# Shaping a minibinder against the FkpA PPIase domain

The target is the FKBP-type domain of the peptidyl-prolyl cis-trans isomerase FkpA from Buchnera aphidicola subsp. Schizaphis graminum.

Target sequence: NAEITVHYKGSLINGTEFDSSYKRGKPITLMLKDVILGWQEGLKYIKKGGKIKLIIPPNLGYGSNRINEIPANSILIFDIELLDIKNI

Starting minibinder: MNYPIDIDYDPEDGDVDIDIEGFPPNLVKQLKEQLKEALKYLDDDDKEVIILFAAKSEDGDDEIIYDLKLKIKNGKITKSKLRELKKRRKQ

Co-folded model of the target and the binder:
Amino acid sequence: NAEITVHYKGSLINGTEFDSSYKRGKPITLMLKDVILGWQEGLKYIKKGGKIKLIIPPNLGYGSNRINEIPANSILIFDIELLDIKNI
Amino acid sequence: MNYPIDIDYDPEDGDVDIDIEGFPPNLVKQLKEQLKEALKYLDDDDKEVIILFAAKSEDGDDEIIYDLKLKIKNGKITKSKLRELKKRRKQ
Repeated sequence: NAEITVHYKGSLINGTEFDSSYKRGKPITLMLKDVILGWQEGLKYIKKGGKIKLIIPPNLGYGSNRINEIPANSILIFDIELLDIKNI
Repeated sequence: MNYPIDIDYDPEDGDVDIDIEGFPPNLVKQLKEQLKEALKYLDDDDKEVIILFAAKSEDGDDEIIYDLKLKIKNGKITKSKLRELKKRRKQ
């Protein structure tokens, strides 16, 4: 079970940014098991200090659910900087 | 499992040609459709990009997850690798 600390930016396929830890001014700490499946799979490619761009189909993202300004069935684009990872 | 893959992307008309030896034709079609959308968002920064795809097996019983790892240099795809990550049985 892993806890991750990241900076990230999330955008829609049309370029609309829907979320950014950079705009909030600080990274976020999350349990890996609680993030969307696309993150869980994609973050396997990087280590602490790494950066990655993930392009995530809806069924590995939020699926058919509308989440705030994210329409149902959206492709998600995340730029993620992995700042820390701790295993239990 | 890795699949040798050659991707030819024409940004002017958005055409994508994909050559994958040994990949089932129904899955090539699904990948091509998803890849066309994903490639619109490549910029010319040098980077690695992971594109995740979900496809249905031919019999429809399973969802198969693939990743496509791309290396971007000077706005061009210089390396591509496709892998099957996992298969999930639909309920």

All structures and binding changes here are computational predictions, not measurements.

## The binder's sheet and its surroundings

The first round makes K69L, replacing a binder lysine with no steady hold on the target. Predicted affinity decreases, and the model cannot place the variant with confidence. The contacts offer no explanation.

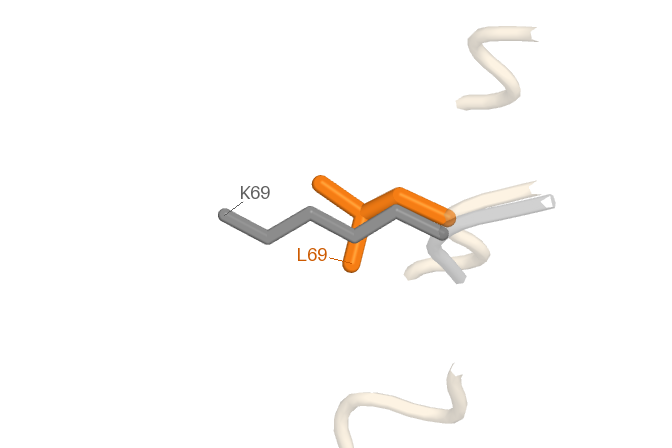
K69L, with no target residue close enough to draw; close-ups show old side chains in gray, new ones in orange and target residues in blue. Throughout, dashed lines are the polar contacts of just the one model drawn; the description keeps to bonds found in a majority of the models.

R83F replaces a binder arginine that lies against the target's Y45 and hydrogen-bonds to it. Predicted affinity holds about level. Phenylalanine only grazes Y45, so the arginine's contacts seem dispensable here.

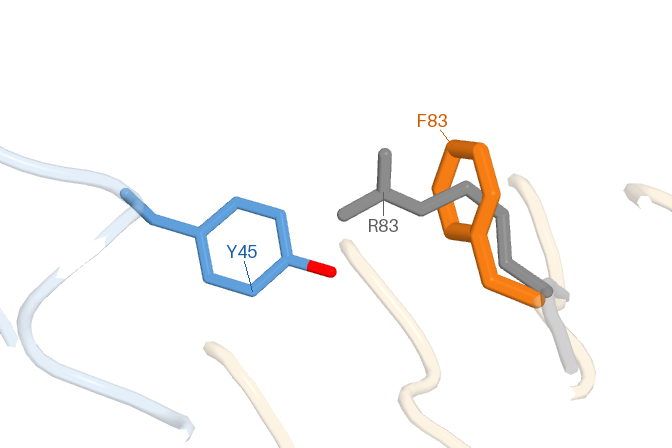
R83F beside the target's Y45.

Next comes I65T, where the binder's isoleucine rests on the target's L60. Predicted affinity decreases, and no reliable pose emerges. Threonine is smaller and more polar, probably a poorer partner for leucine.

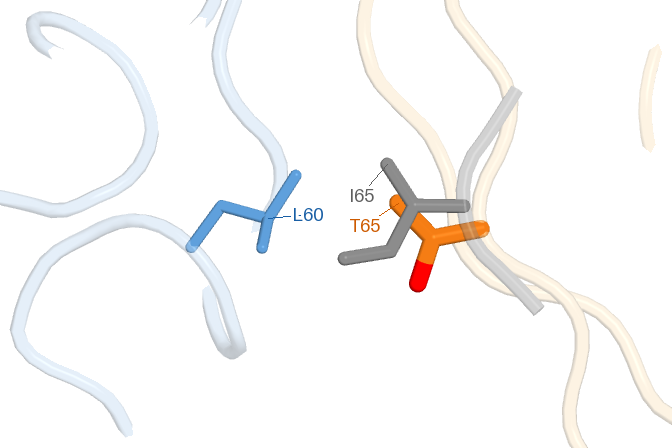
I65T beside the target's L60.

One round combines P4N, Y9W, L52D and A54P. The binder's P4 and Y9 make no steady contact, and its A54 brushes the target's P57 and N59. Binder L52 meets the target's G38 and L60 and pairs backbones with I55. Predicted affinity decreases, with the pose left uncertain. A charge in a greasy site or a proline in a strand could be responsible, but neither is tested alone.

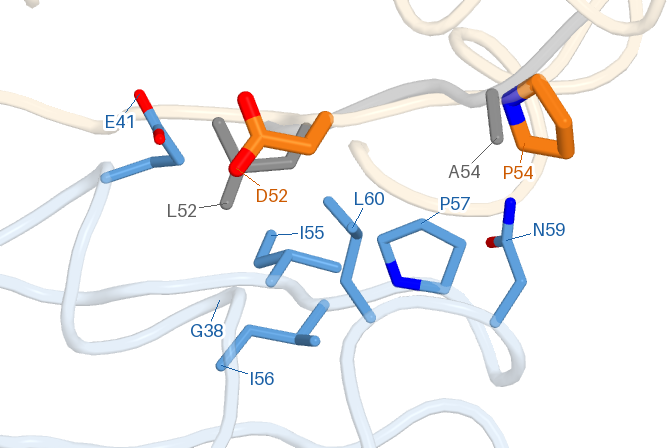
L52D and A54P among target residues including G38, I55, P57, N59 and L60.

A54S alone alters that light contact with the target's P57 and N59. There is little change in predicted affinity. Serine hydrogen-bonds to N59, but an exposed bond may gain little over bonding to water.

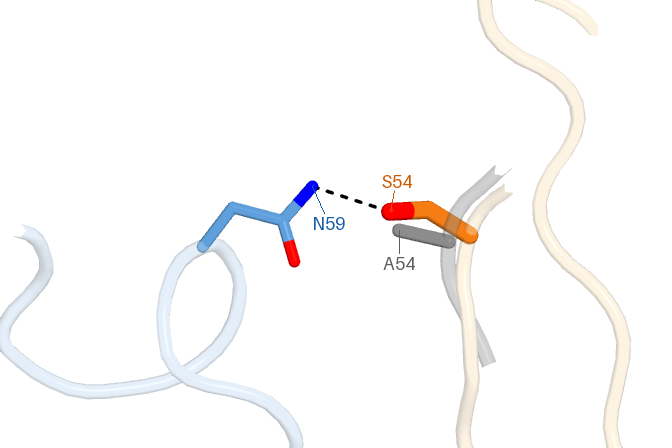
A54S beside the target's N59.

## The strand along the target's K53 and I55

The binder's I51 leans on the target's I55, and this round makes it I51S. Predicted affinity decreases, and the binder's placement becomes doubtful. Serine offers less hydrophobic surface and may support the strand less well.

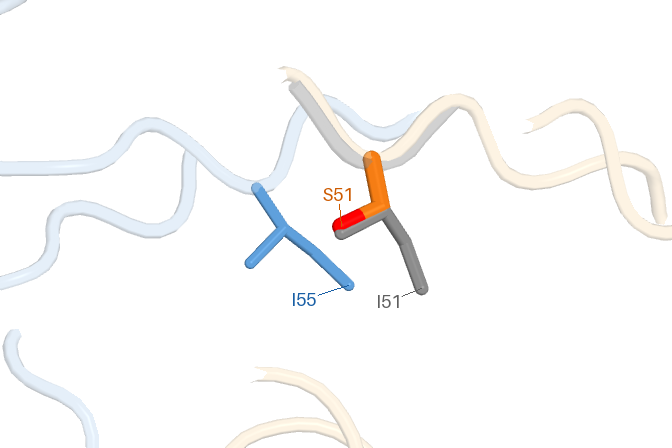
I51S beside the target's I55.

V49Y replaces a binder valine that sits against the target's K53. The result is a decrease in predicted affinity, without a trustworthy pose. The large ring may crowd the paired strands.

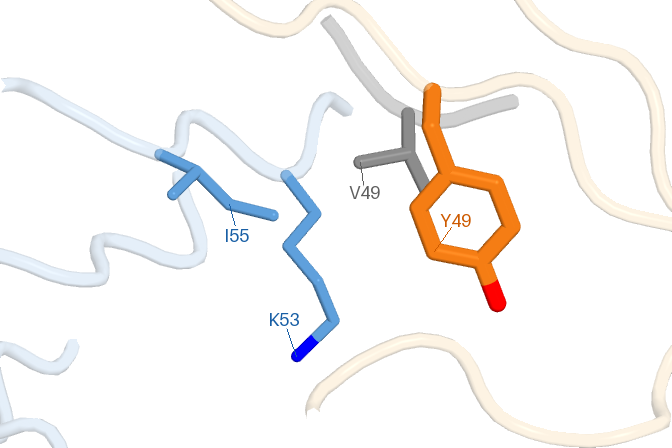
V49Y near the target's K53 and I55.

I50A changes a binder residue whose side chain meets the target's Y45, I52 and L54, and whose backbone hydrogen-bonds to K53 and I55. Predicted affinity increases sharply, making this the running best.

Alanine keeps the backbone bonds and the Y45 contact. Elsewhere, the binder's D43 gains a salt bridge to the target's K53 and its D46 settles against that lysine, though a few other contacts fade. Less bulk may let the binder seat differently, bringing its acidic loop into play.

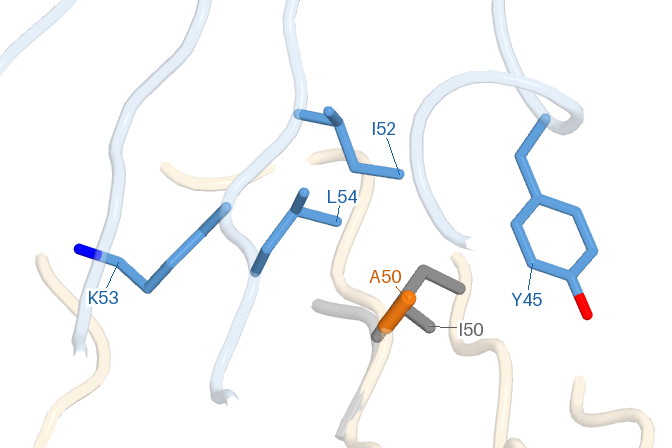
I50A with the target's Y45, I52, K53 and L54.

On that new background come A38I, E48N, V49S and A54L. Binder A38 touches the target's I55, while binder E48 touches I52 and pairs backbones with K53. The binder's V49 and A54 make only glancing contacts. Predicted affinity decreases steeply. The new isoleucine reaches the target's I13 and the leucine its N59, but the pose shifts, and the contact of binder position 48 with I52 and the D43 salt bridge both disappear. No single substitution can be blamed.

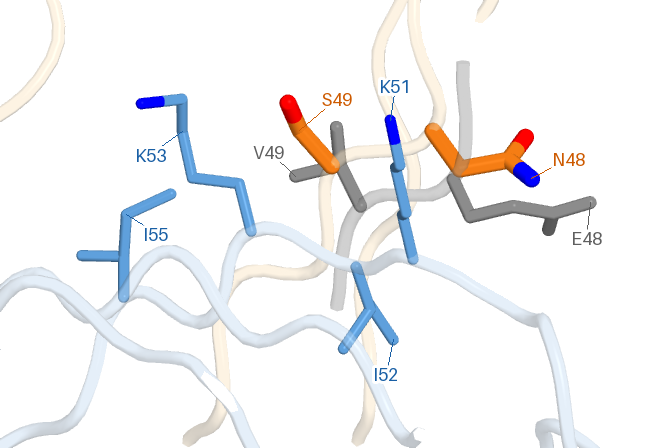
E48N and V49S near the target's K51, I52, K53 and I55.

## The helix, the acidic loop and the target's Y45

Y41S replaces the binder tyrosine that covers the target's I13 and I77. A large decrease in predicted affinity follows. Serine reaches neither isoleucine, the pose shifts, and the acidic loop loses contacts with the target's K53. A large side chain here probably anchors the helix.

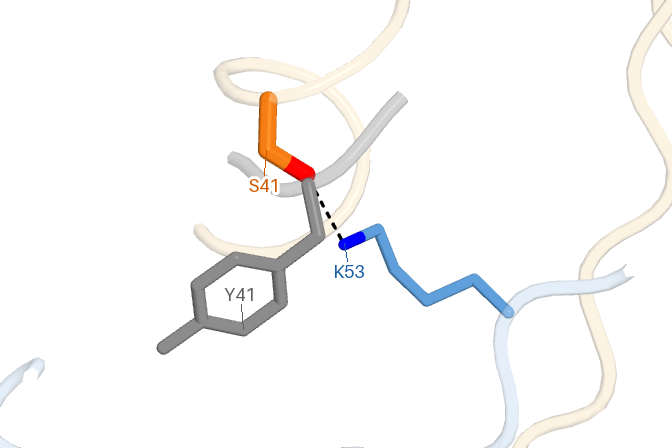
Y41S near the target's K53, with the old binder laid onto the new pose.

K69L returns, now with the binder's lysine lying against the target's Y45 and I52. Predicted affinity decreases. Leucine keeps Y45 but misses I52. That could matter, though it cannot explain the first round, when the lysine touched neither steadily.

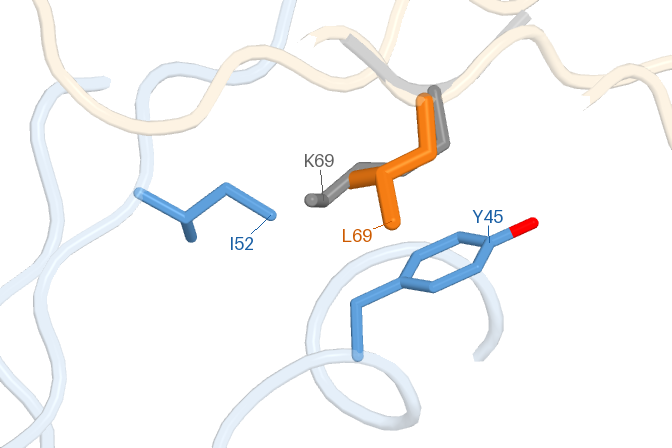
K69L with the target's Y45 and I52.

K32V, Y41L, A50V and K69Y arrive together. Binder K32 has no steady contact, Y41 covers the target's I13 and I77, and A50 and K69 both meet its Y45, with K69 also reaching I52. Predicted affinity stays about the same, so the running best stands. Leucine preserves the tyrosine's contacts, and V50 reaches the target's I52 and L54, while Y69 keeps only Y45 and the D43 salt bridge goes. Gains and losses may cancel.

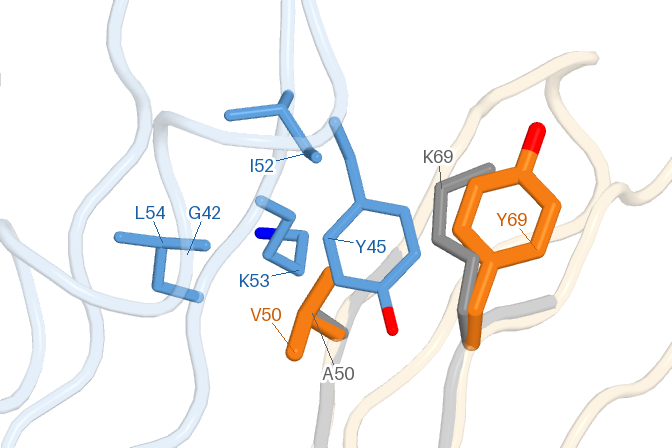
A50V and K69Y with the target's G42, Y45, I52, K53 and L54.

The next round makes D43Y, D46Q, I51Y and A54L. Both binder aspartates form salt bridges with the target's K53, close to its like-charged D79, while binder I51 and A54 skim the target's I55 and N59 respectively. Predicted affinity decreases greatly, and the model finds no dependable arrangement. Losing both charges is a plausible cause, but the added bulk could also contribute.

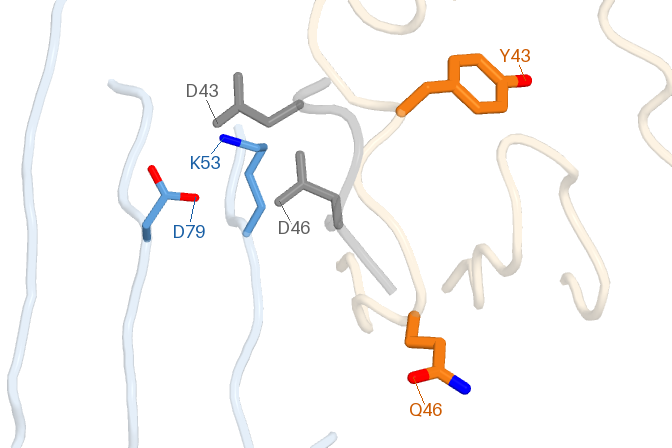
D43Y and D46Q near the target's K53 and D79, with the variant laid onto the earlier design's pose.

## Around the target's L60

I65F replaces a binder isoleucine that now only brushes the target's N59 and L60. Predicted affinity increases, and this becomes the running best. Phenylalanine presses against both residues, apparently filling space that isoleucine left open. Together with I65T, this suggests that the site rewards a large hydrophobic group.

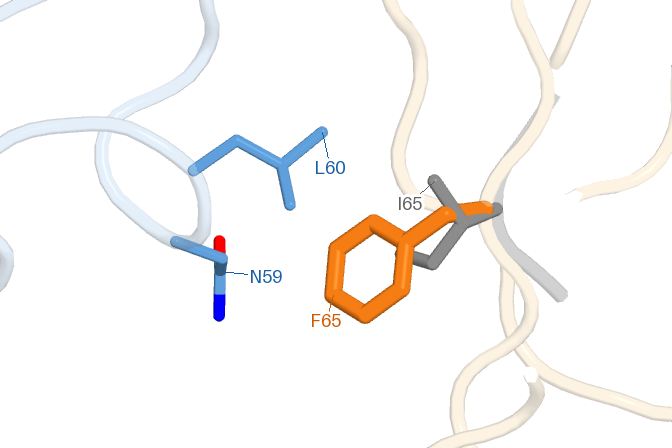
I65F with the target's N59 and L60.

A38S, L52M, D67S and K81E follow as a set. Binder A38 touches the target's I55, and binder L52 its G38 and L60. The binder's D67 hydrogen-bonds to the target's Y45 but sits near its negative E41, while binder K81 has no steady partner. Predicted affinity increases again, and all four are carried forward.

Methionine extends its reach to the target's E41 and P57. S67 keeps the Y45 hydrogen bond without the charge repulsion, and S38 and E81 touch the target only faintly. Broader packing and reduced repulsion are both plausible reasons, though neither is isolated.

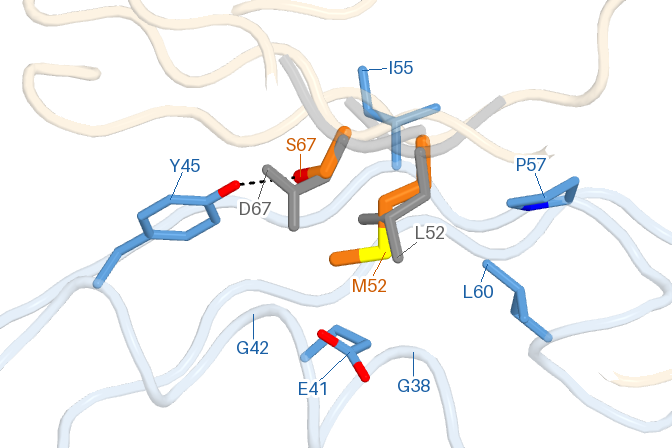
L52M and D67S with target residues including G38, E41, Y45, P57 and L60.

## The binder's helix and positions off the interface

The binder's Y41 now spans the target's I13, I55 and I77, and this round tries Y41N. Predicted affinity decreases. Asparagine retains only I77 and, like serine, seems too small and polar for this patch.

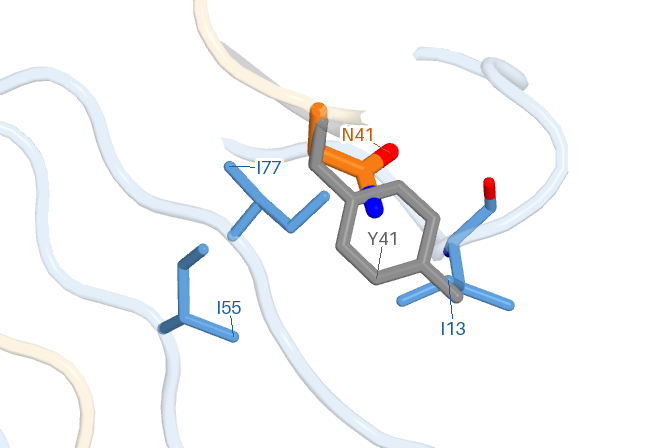
Y41N with the target's I13, I55 and I77.

Y41L replaces the same tyrosine over the same isoleucines. Predicted affinity is essentially unchanged, and tyrosine stays. Leucine keeps all those contacts, suggesting that hydrophobic bulk matters more than the ring or hydroxyl.

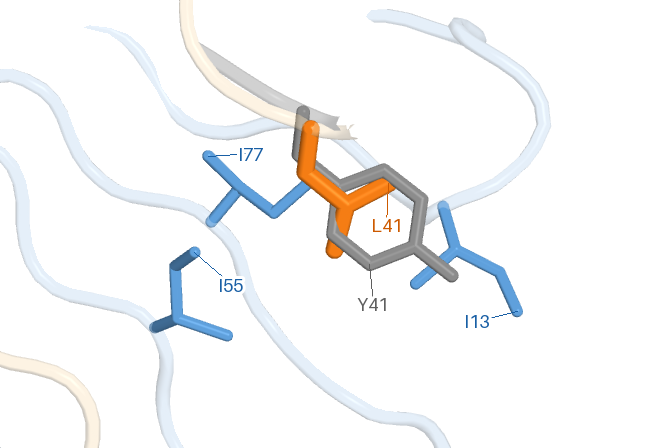
Y41L with the target's I13, I55 and I77.

N26V alters a binder helix residue with no steady target contact. Predicted affinity hardly moves. Valine finds no partner either, which probably explains the indifference.

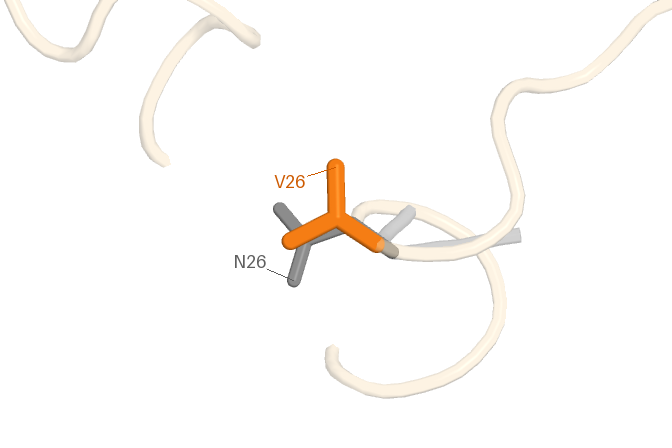
N26V, with no target residue close enough to draw.

I18V shortens a binder strand residue that also stays clear of the target. Again predicted affinity remains level. Valine makes no steady contact, and the fold appears to tolerate the trim.

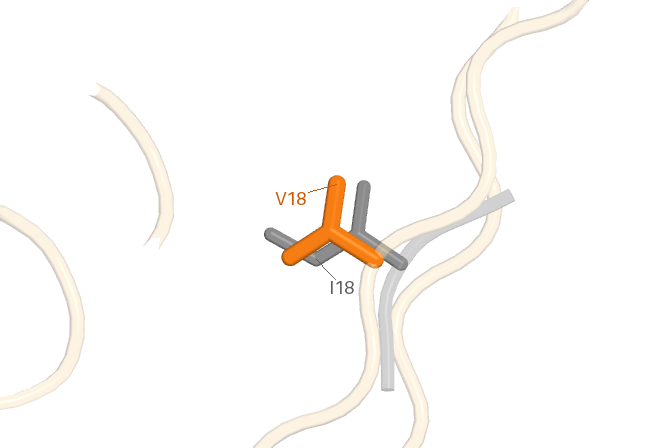
I18V, with no target residue close enough to draw.

## What this target wants from a binder

The best design overall carries A38S, I50A, L52M, I65F, D67S and K81E. Its predicted affinity is far higher than that of the start, and its interface is modelled with confidence.

Final sequence: MNYPIDIDYDPEDGDVDIDIEGFPPNLVKQLKEQLKESLKYLDDDDKEVAIMFAAKSEDGDDEIFYSLKLKIKNGKITKSELRELKKRRKQ

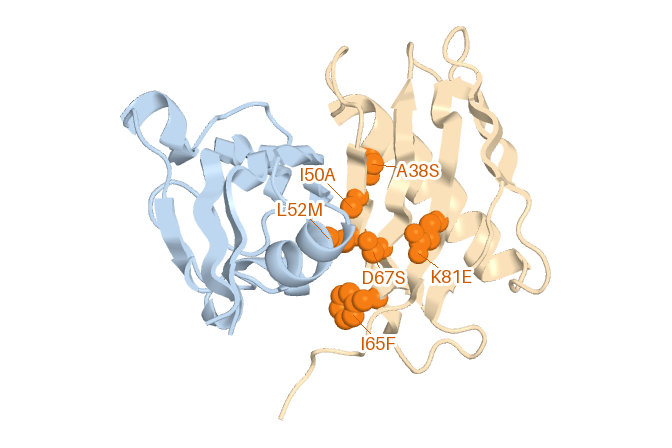
The final complex, with the target pale blue, the binder pale orange and side chains that differ from the start as orange spheres.

The predictions favor a binder strand, at positions 48, 50 and 52, that pairs backbones with the target's K53 and I55. At binder position 50, alanine does much better than isoleucine, while valine is tolerated in one combination. Hydrophobic bulk belongs on either side: tyrosine or leucine at binder position 41 over the target's I13, I55 and I77, and phenylalanine at position 65 against its N59 and L60.

With less certainty, since the evidence comes from combined substitutions, they favor binder aspartates at 43 and 46 facing the target's K53, methionine at 52 near its P57 and L60, and a neutral hydrogen-bonding residue at 67 beside its Y45.

They disfavor small polar residues at binder positions 41, 51 and 65, tyrosine at 49, and leucine in place of the lysine at 69.